The target was a bacterial HTH hxlR-type domain-containing protein, with this sequence: MPVMNWRSNCPLSCALDVLGDKWSLLIVRDLFIHGSRTYSEFSESPEKISTNILAARLKLLTHLQLIKRVKPDSHRRGNAYELTDSGRALEPLLMAYGKWASRNLNQFNPGMTRL

The starting nanobody, numbered sequentially along its chain, was: QVQLVESGGGLVQAGGSLRLSCAASGFTLSTNNSHWYRQAPGKEREWVAAIYSSGGSTHYADSVKGRFTISRDNAKNTVYLQMNSLKPEDTAVYYCNVVRLLDHWLADEYWGQGTQVTVSA

Predicted complex (target, then binder):
């Protein structure tokens, strides 16, 4: 896929065009937690992403070089994904999302994990 | 109080080896994710290696694969970075980083103060 359909040149808008769905940052979260995940292992997430959405998001994130497929070796199974350097640079964004949500959405979800 | 203390840095000639240590107190390394990062003068901090709590799997940046090995000694609550075949471009301050996991989330992270590694030609 050589071309994204960018809505504007605003950097926030560009970030949302890539990561503004319900699922892409959760894929990144799971890779941060586990290091690598296979397609089927992503379905173990508590949010229960559908197979069609997962396939589309993995394809897009791979094309944009935020994640990559890994070759199997003696310790890793085939068809696993891991973060690239670009994808790993998302960590401060993830932490900021969680910090903001914990501070500002707790009254609407009292069961939310407290940070 | 959580503390991460790096040690083992120094000056070494190209082709040499060093072993970095990161001793943790105030929490348990085996149930959390540990990383090594490095930052050369005038460059952005870059990720080097990780050892994960689930299964203890290890991952490496392409620039260090085959030369560096991350490991963890749970009895000593210490993570290590064995650096072999060192190159001048490995010269940097190396930082230990630990990410605390809670309820399927990256609950917090901690950084050491860093240890200098200098690789001379």
């Amino acid at each position: 896929m050589p071309v994204m359909n960018w809505r504007s040149n605003c950097p926030l808008s560009c970030a949302l065009d890539v990561l503004g769905d319900k699922w892409s940052l959760l894929i990144v979260r799971d890779l941060f937690i586990h290091g690598s995940r296979t397609y089927s292992e992503f379905s173990e997430s508590p949010e229960k992403i559908s197979t069609n959405i997962l396939a589309a998001r993995l394809k897009l994130l791979t094309h944009l070089q935020l994640i990559k497929r890994v070759k199997p070796d003696s310790h890793r199974r085939g068809n696993a994904y891991e973060l690239t350097d670009s994808g790993r640079a998302l960590e401060p964004l993830l932490m900021a999302y969680g910090k903001w949500a914990s501070r500002n959405l707790n009254q609407f979800n009292p069961g939310m994990t407290r940070l | 109080q959580v503390q991460l203390v790096e040690s083992g840095g120094g000056l070494v000639q190209a082709g040499g080896s060093l072993r970095l240590s990161c001793a943790a107190s105030g929490f348990t390394l085996s149930t959390n994710n540990s990383h090594w990062y490095r930052q050369a003068p005038g460059k952005e901090r870059e990720w080097v290696a990780a050892i994960y709590s689930s299964g203890g799997s290890t991952h490496y940046a392409d620039s260090v694969k085959g030369r560096f090995t991350i490991s963890r000694d749970n009895a000593k609550n210490t993570v290590y970075l064995q650096m072999n075949s060192l190159k001048p471009e490995d010269t940097a301050v190396y930082y230990c980083n630990v990410v605390r996991l809670l309820d399927h989330w990256l609950a917090d992270e901690y950084w050491g103060q860093g240890t200098q590694v200098t690789v001379s030609a």

All structures and changes in binding described here were computed, and none was measured.

The first variant combined Y52→Q in CDR2 with L102→F in CDR3, and produced a large loss in predicted binding. In the parent sequence, meaning the best design so far, Y52 lay against the target's I33, H34 and G35 and hydrogen-bonded to its R88, while L102 rested on target T113. Glutamine lacks tyrosine's broad ring, which may have mattered, but the variant could not be placed reliably on the target.

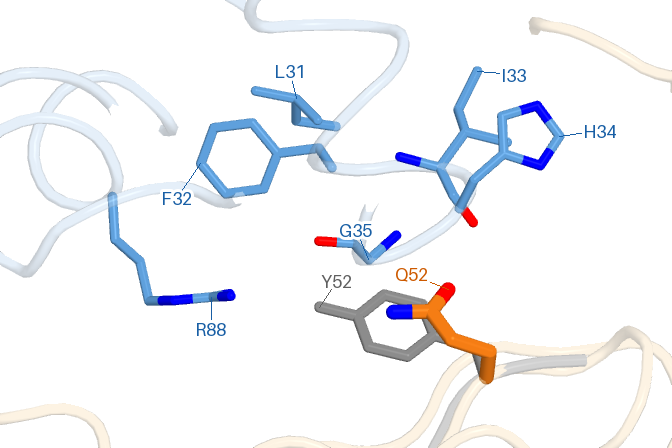
Y52→Q overlaid on the parent's pose near target I33, H34, G35 and R88, with the old side chain gray, the new one orange and target residues blue. Each close-up shows one of several predicted models, with close polar atoms joined by dashes; the description keeps to bonds found in a majority of the models.

With D103→S, D108→E and E109→L in CDR3, predicted binding was far worse than the parent's. D103 had hydrogen-bonded to target T113, D108 had grazed target M95, and E109 had sat near the target's equally negative E91. Removing that repulsion might have helped, but any benefit was hidden in a variant with no trustworthy pose.

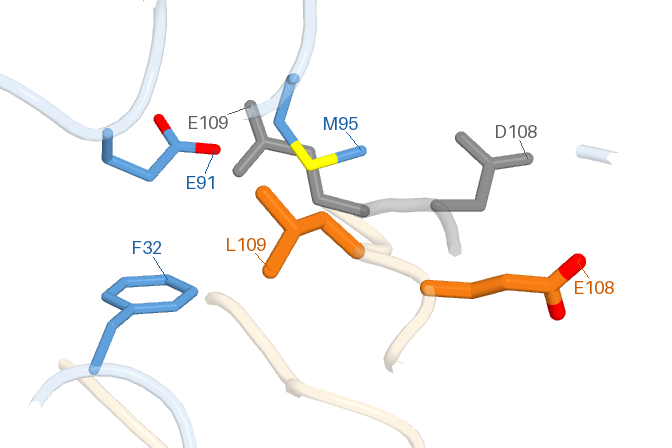
E109→L and D108→E with target F32, E91 and M95.

Carrying Y52→F, S54→G and A107→L, the binder was predicted to bind worse than the parent. Phenylalanine kept the ring's contacts with target I33, H34 and G35 but, lacking a hydroxyl, lost the bond to R88. G54 gave up a faint contact with target H34, and L107 settled against target L115. The new packing apparently did not cover the losses.

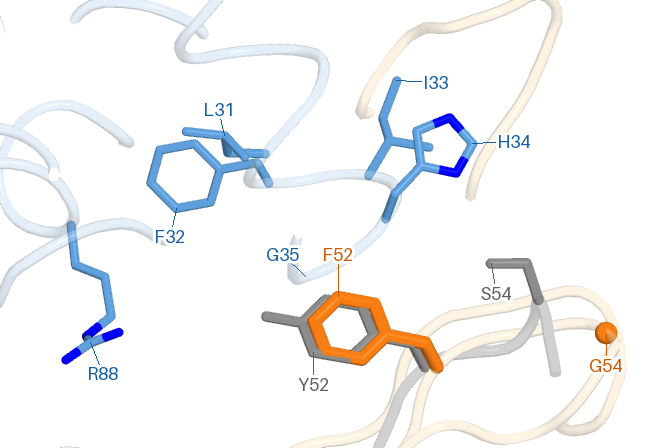
Y52→F and S54→G with target I33, H34, G35 and R88.

After L101→S and D108→S, modelled binding moved sharply downward, and no dependable pose remained. L101 had covered the target's I33, whereas D108 had only brushed M95. Serine is a small, polar partner for an isoleucine, so position 101 was the likelier culprit.

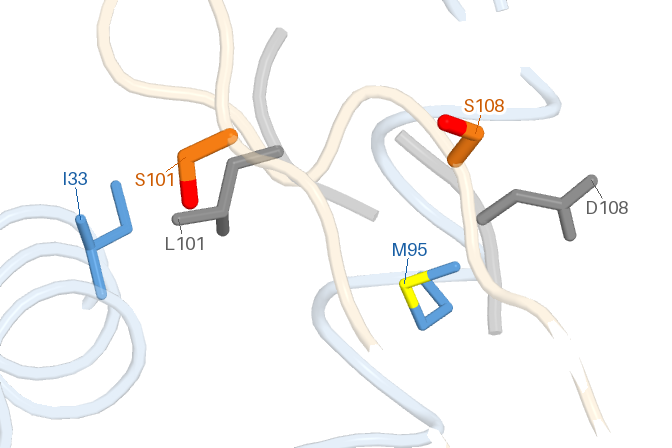
L101→S and D108→S with target I33 and M95.

Introducing Y52→D and H104→N caused a large predicted loss, with the binder's position left uncertain. Aspartate put a short, charged group where a ring had spanned target I33 to G35, and asparagine replaced the CDR3 histidine that lay on target P46. Either change could have reduced the packing.

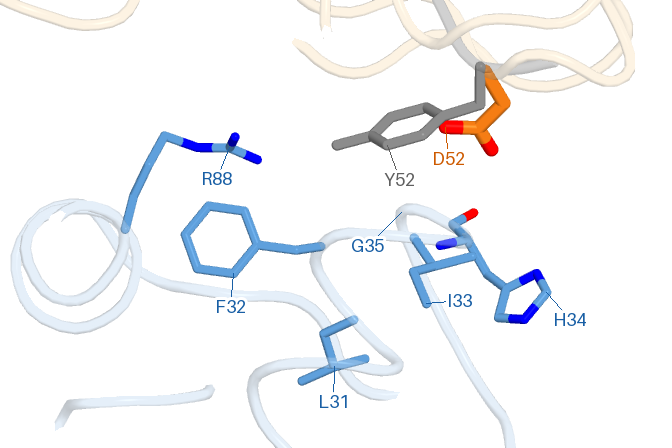
Y52→D overlaid on the parent's pose near target I33, H34, G35 and R88.

For D103→F with H104→R, computed binding was much poorer than the parent's. Phenylalanine cannot make the aspartate's hydrogen bond to target T113, and arginine brought a long, positive side chain to the spot beside target P46. Without a credible pose, the two effects could not be separated.

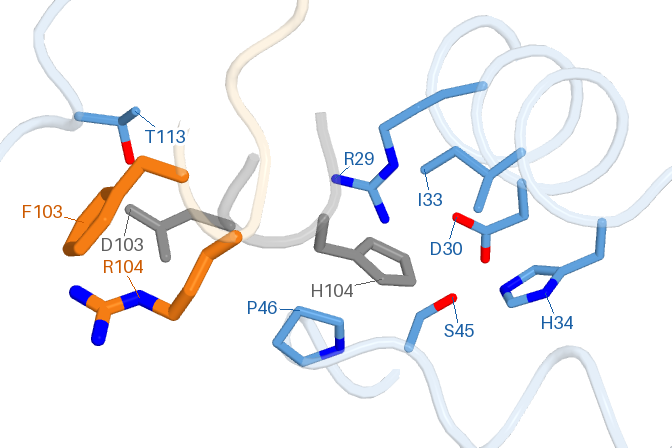
H104→R and D103→F overlaid on the parent's pose near target R29, P46 and T113.

With L102→V and H104→N, the binder was expected to bind about as well as the parent, which was retained. The smaller valine still reached target T113, and N104 traded contact with target P46 for I33. Because asparagine was tolerated here, Y52→D became the stronger suspect in the earlier pairing.

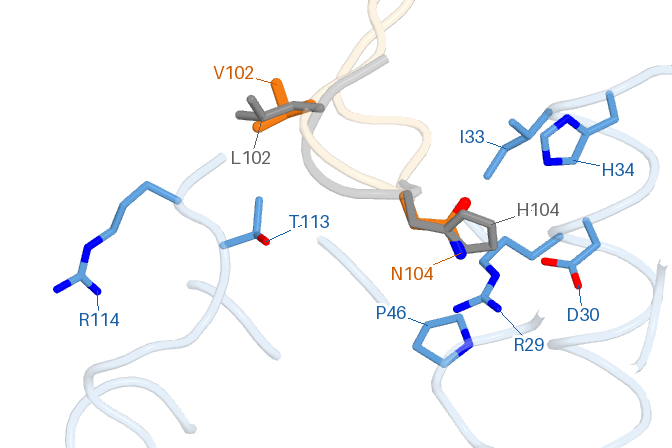
H104→N and L102→V with target I33, P46 and T113.

Under N33→A in CDR1 and S57→A in CDR2, predicted binding fell. The binder's N33 had hydrogen-bonded to the backbone of the target's F32 and I33, while S57 had only skimmed target H34. Neither alanine held a lasting contact, and the lost backbone bonds seemed the more probable cause.

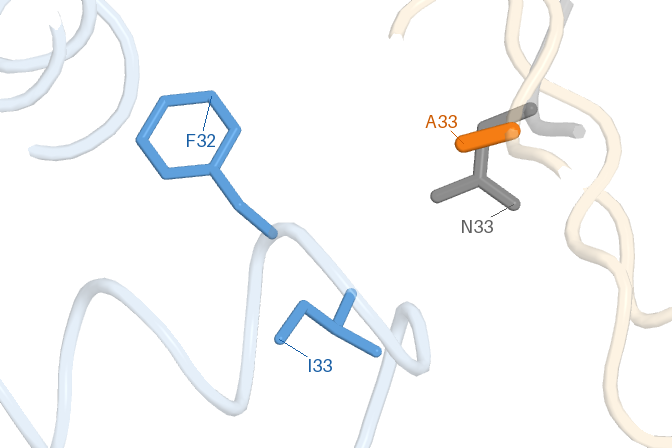
N33→A with target F32 and I33.

Together, Y52→F and S54→D produced essentially no net change in predicted binding, so the parent stayed. Phenylalanine again kept the packing and dropped the bond to target R88, but this time D54 formed a hydrogen bond to target H34. One bond may have offset the other, and the ring looked more important than its hydroxyl.

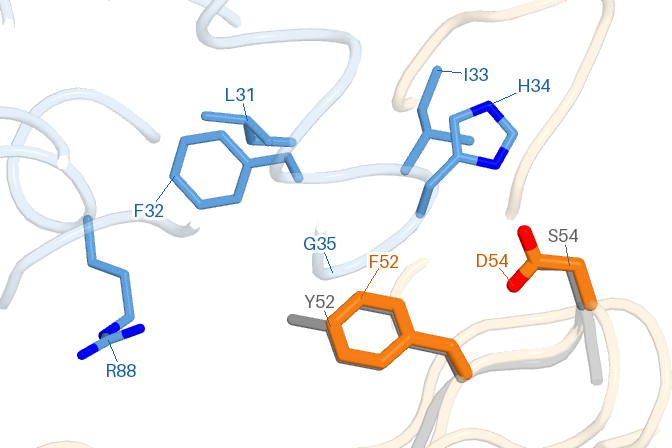
Y52→F and S54→D with target I33, H34, G35 and R88.

For S53→A and H59→L, both in CDR2, predicted binding was better than the parent's. H59 had touched the target's G35 and S36 and hydrogen-bonded to E82 on a target strand. Leucine instead packed against G35 and E82, suggesting that a snug nonpolar fit could replace that bond. Position 53 had no steady contact either way, though it could have affected the loop's shape. This variant became the parent sequence.

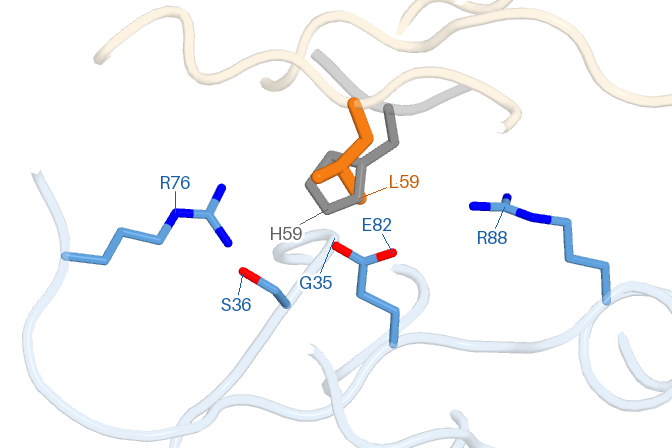
H59→L with target G35, S36 and E82.

Bearing Y52→Q, L102→Y and E109→D, the binder was modelled to bind far worse than the parent and could not be positioned with confidence. Y52 no longer bonded to target R88 in this parent, but its ring still covered I33 to G35, and glutamine removed that ring. The variant also added bulk beside target T113 and shortened E109, which now lay on target M95, without removing its charge.

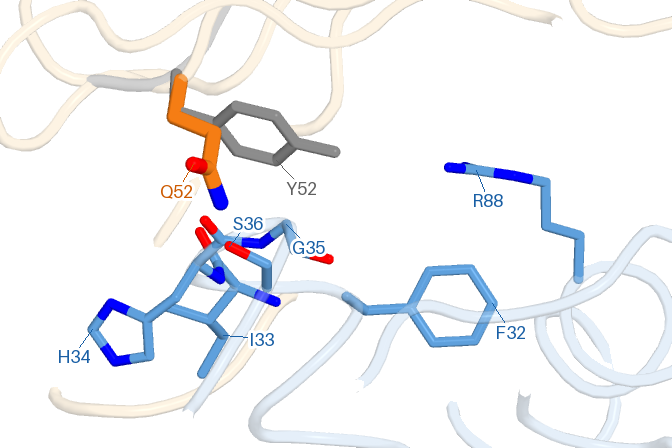
Y52→Q overlaid on the parent's pose near target I33, H34, G35 and R88.

Following N33→Y, H104→F and E109→R, computed binding dropped steeply. Tyrosine replaced the compact asparagine that bonded to the backbone of target F32 and I33, and phenylalanine replaced the histidine at target P46. Arginine might have paired with target E91, but no reliable pose emerged to show it. Crowding by the larger side chains was one possible explanation.

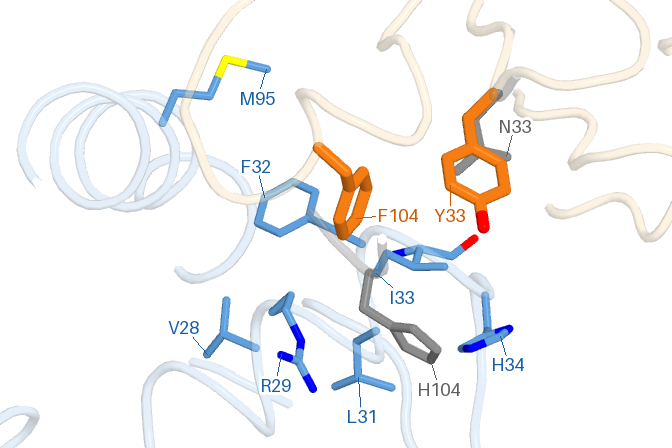
H104→F and N33→Y overlaid on the parent's pose near target R29, F32 and I33.

The CDR3 substitutions L101→V and W105→Q produced a gain in predicted binding. Valine kept the nonpolar contact with target I33. W105 had lain against target G98 and L115, whereas the slimmer glutamine kept L115 and hydrogen-bonded to the backbone of L94 in a target helix. That bond may have outweighed the loss of the large ring and of the binder N33's bond to target F32. Both substitutions were carried forward.

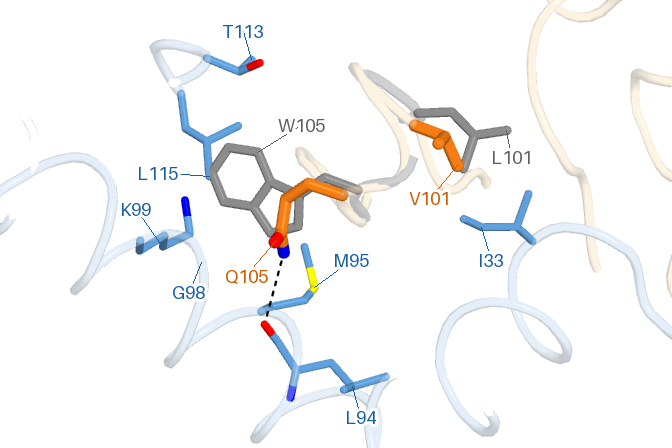
W105→Q and L101→V with target I33, L94, G98 and L115.

For D103→N, L106→D and D108→T, expected binding was far below the parent's, and the pose was unresolved. L106 had nestled against the target's F32 and L94, a greasy site where burying a charge should be costly. The variant also neutralized D103, the partner of target T113, and altered the marginal contact of D108 with M95, so leucine's loss may not have acted alone.

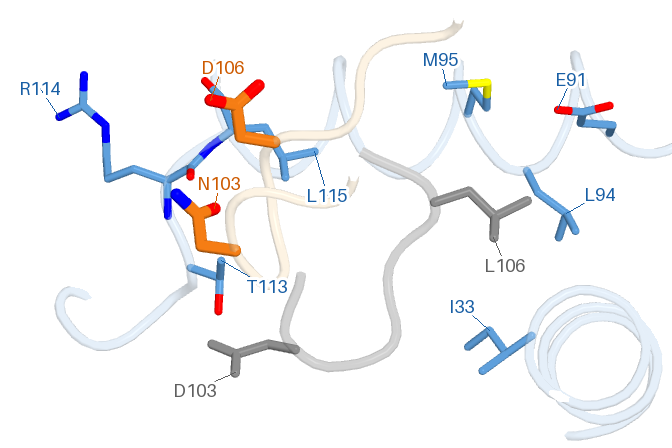
L106→D and D103→N overlaid on the parent's pose near target L94, M95 and T113.

Carrying N33→T, G55→R and H104→Y, the binder was predicted to bind better than the parent. Tyrosine kept the histidine's contacts with target R29 and P46 and also reached I33, while the binder's Q105 gained contact with target G98. T33 lost the remaining backbone bond and only grazed target F32 and I33, and R55 made no steady contact. The broader ring at 104 was a plausible source of the gain, and all three substitutions entered the parent sequence.

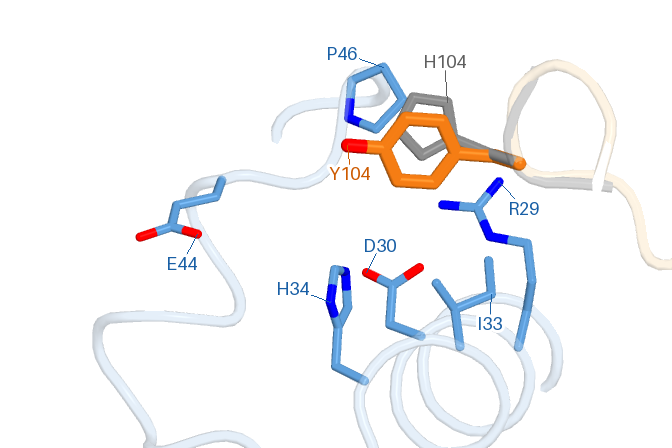
H104→Y with target R29, I33 and P46.

After T33→K, D103→S and Y104→H, modelled binding moved a long way downward. K33 packed against target F32 and bonded to its backbone, and H104 touched the same residues as the tyrosine. However, S103 lost the hydrogen bond to target T113, and the binder's framework K65 came near the target's similarly positive R76. These two changes may have contributed, along with the smaller ring.

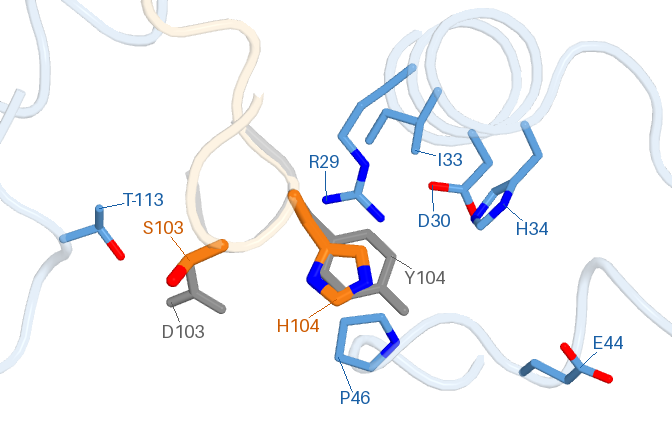
Y104→H and D103→S with target R29, I33, P46 and T113.

Introduced into the parent, T33→S and Y52→R brought a large loss in predicted binding. S33 lost threonine's light contacts. R52 touched target H34 and bonded to its backbone, but no longer covered I33 or G35. As with the other nonaromatic replacements at 52, losing the ring's broad surface was a reasonable explanation.

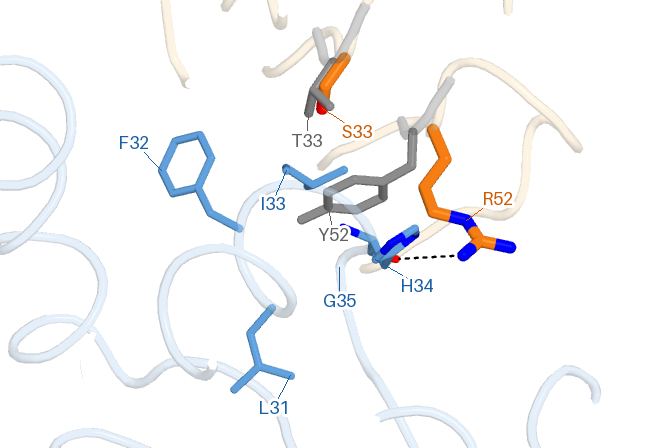
Y52→R and T33→S with target F32, I33, H34 and G35.

With T33→M and E109→Y, predicted binding was far worse than the parent's. Methionine packed on target F32 and I33, and tyrosine kept the contact with target M95 while removing the repulsion with E91. These changes looked favorable, so the contacts did not explain the result.

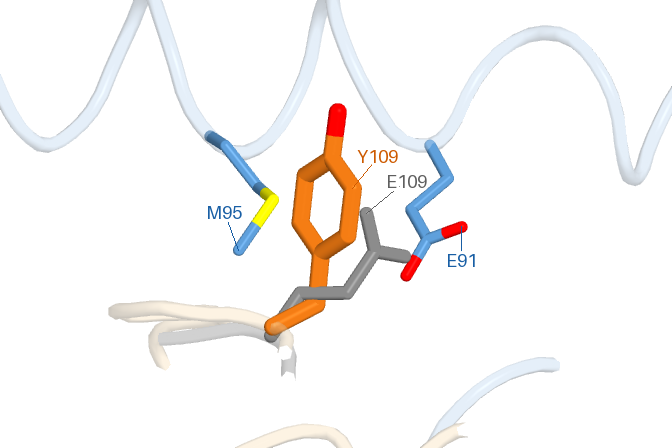
E109→Y with target E91 and M95.

The best design overall carried N33→T, S53→A, G55→R, H59→L, L101→V, H104→Y and W105→Q. It had a confidently modelled interface and was predicted to bind far better than the starting nanobody.

Its sequence was: QVQLVESGGGLVQAGGSLRLSCAASGFTLSTNTSHWYRQAPGKEREWVAAIYASRGSTLYADSVKGRFTISRDNAKNTVYLQMNSLKPEDTAVYYCNVVRVLDYQLADEYWGQGTQVTVSA

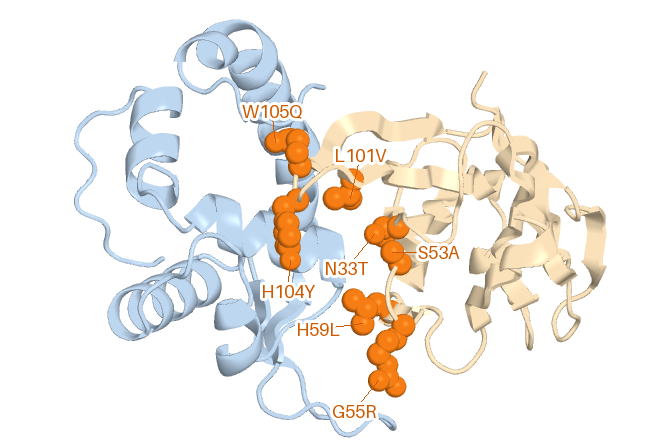
The final complex, with the target pale blue, the binder pale orange and side chains that differ from the start shown as orange spheres.

The predictions favored a binder that covered the target's F32 to G35 stretch with rings and nonpolar side chains. That meant an aromatic residue at 52, valine or leucine at 101, and leucine at 106, which bridged target F32 and I33 to L94 and M95. Tyrosine at 104 spanned target R29, I33 and P46, leucine at 59 fitted against G35 and E82, and framework W47 rested on R88. Toward the target's C-terminus, they favored an aliphatic residue at 102, aspartate at 103 to bond with T113, and glutamine at 105 to bond with the backbone of L94.

The changes to avoid were removing the ring at 52, putting polar or charged residues at 101 or 106, and placing long or bulky side chains at binder position 33. Every variant that replaced D103 or E109 also fared much worse in the predictions, even though E109 sat near a like charge. Because substitutions were always tested in groups, these preferences remained inferences about the individual positions.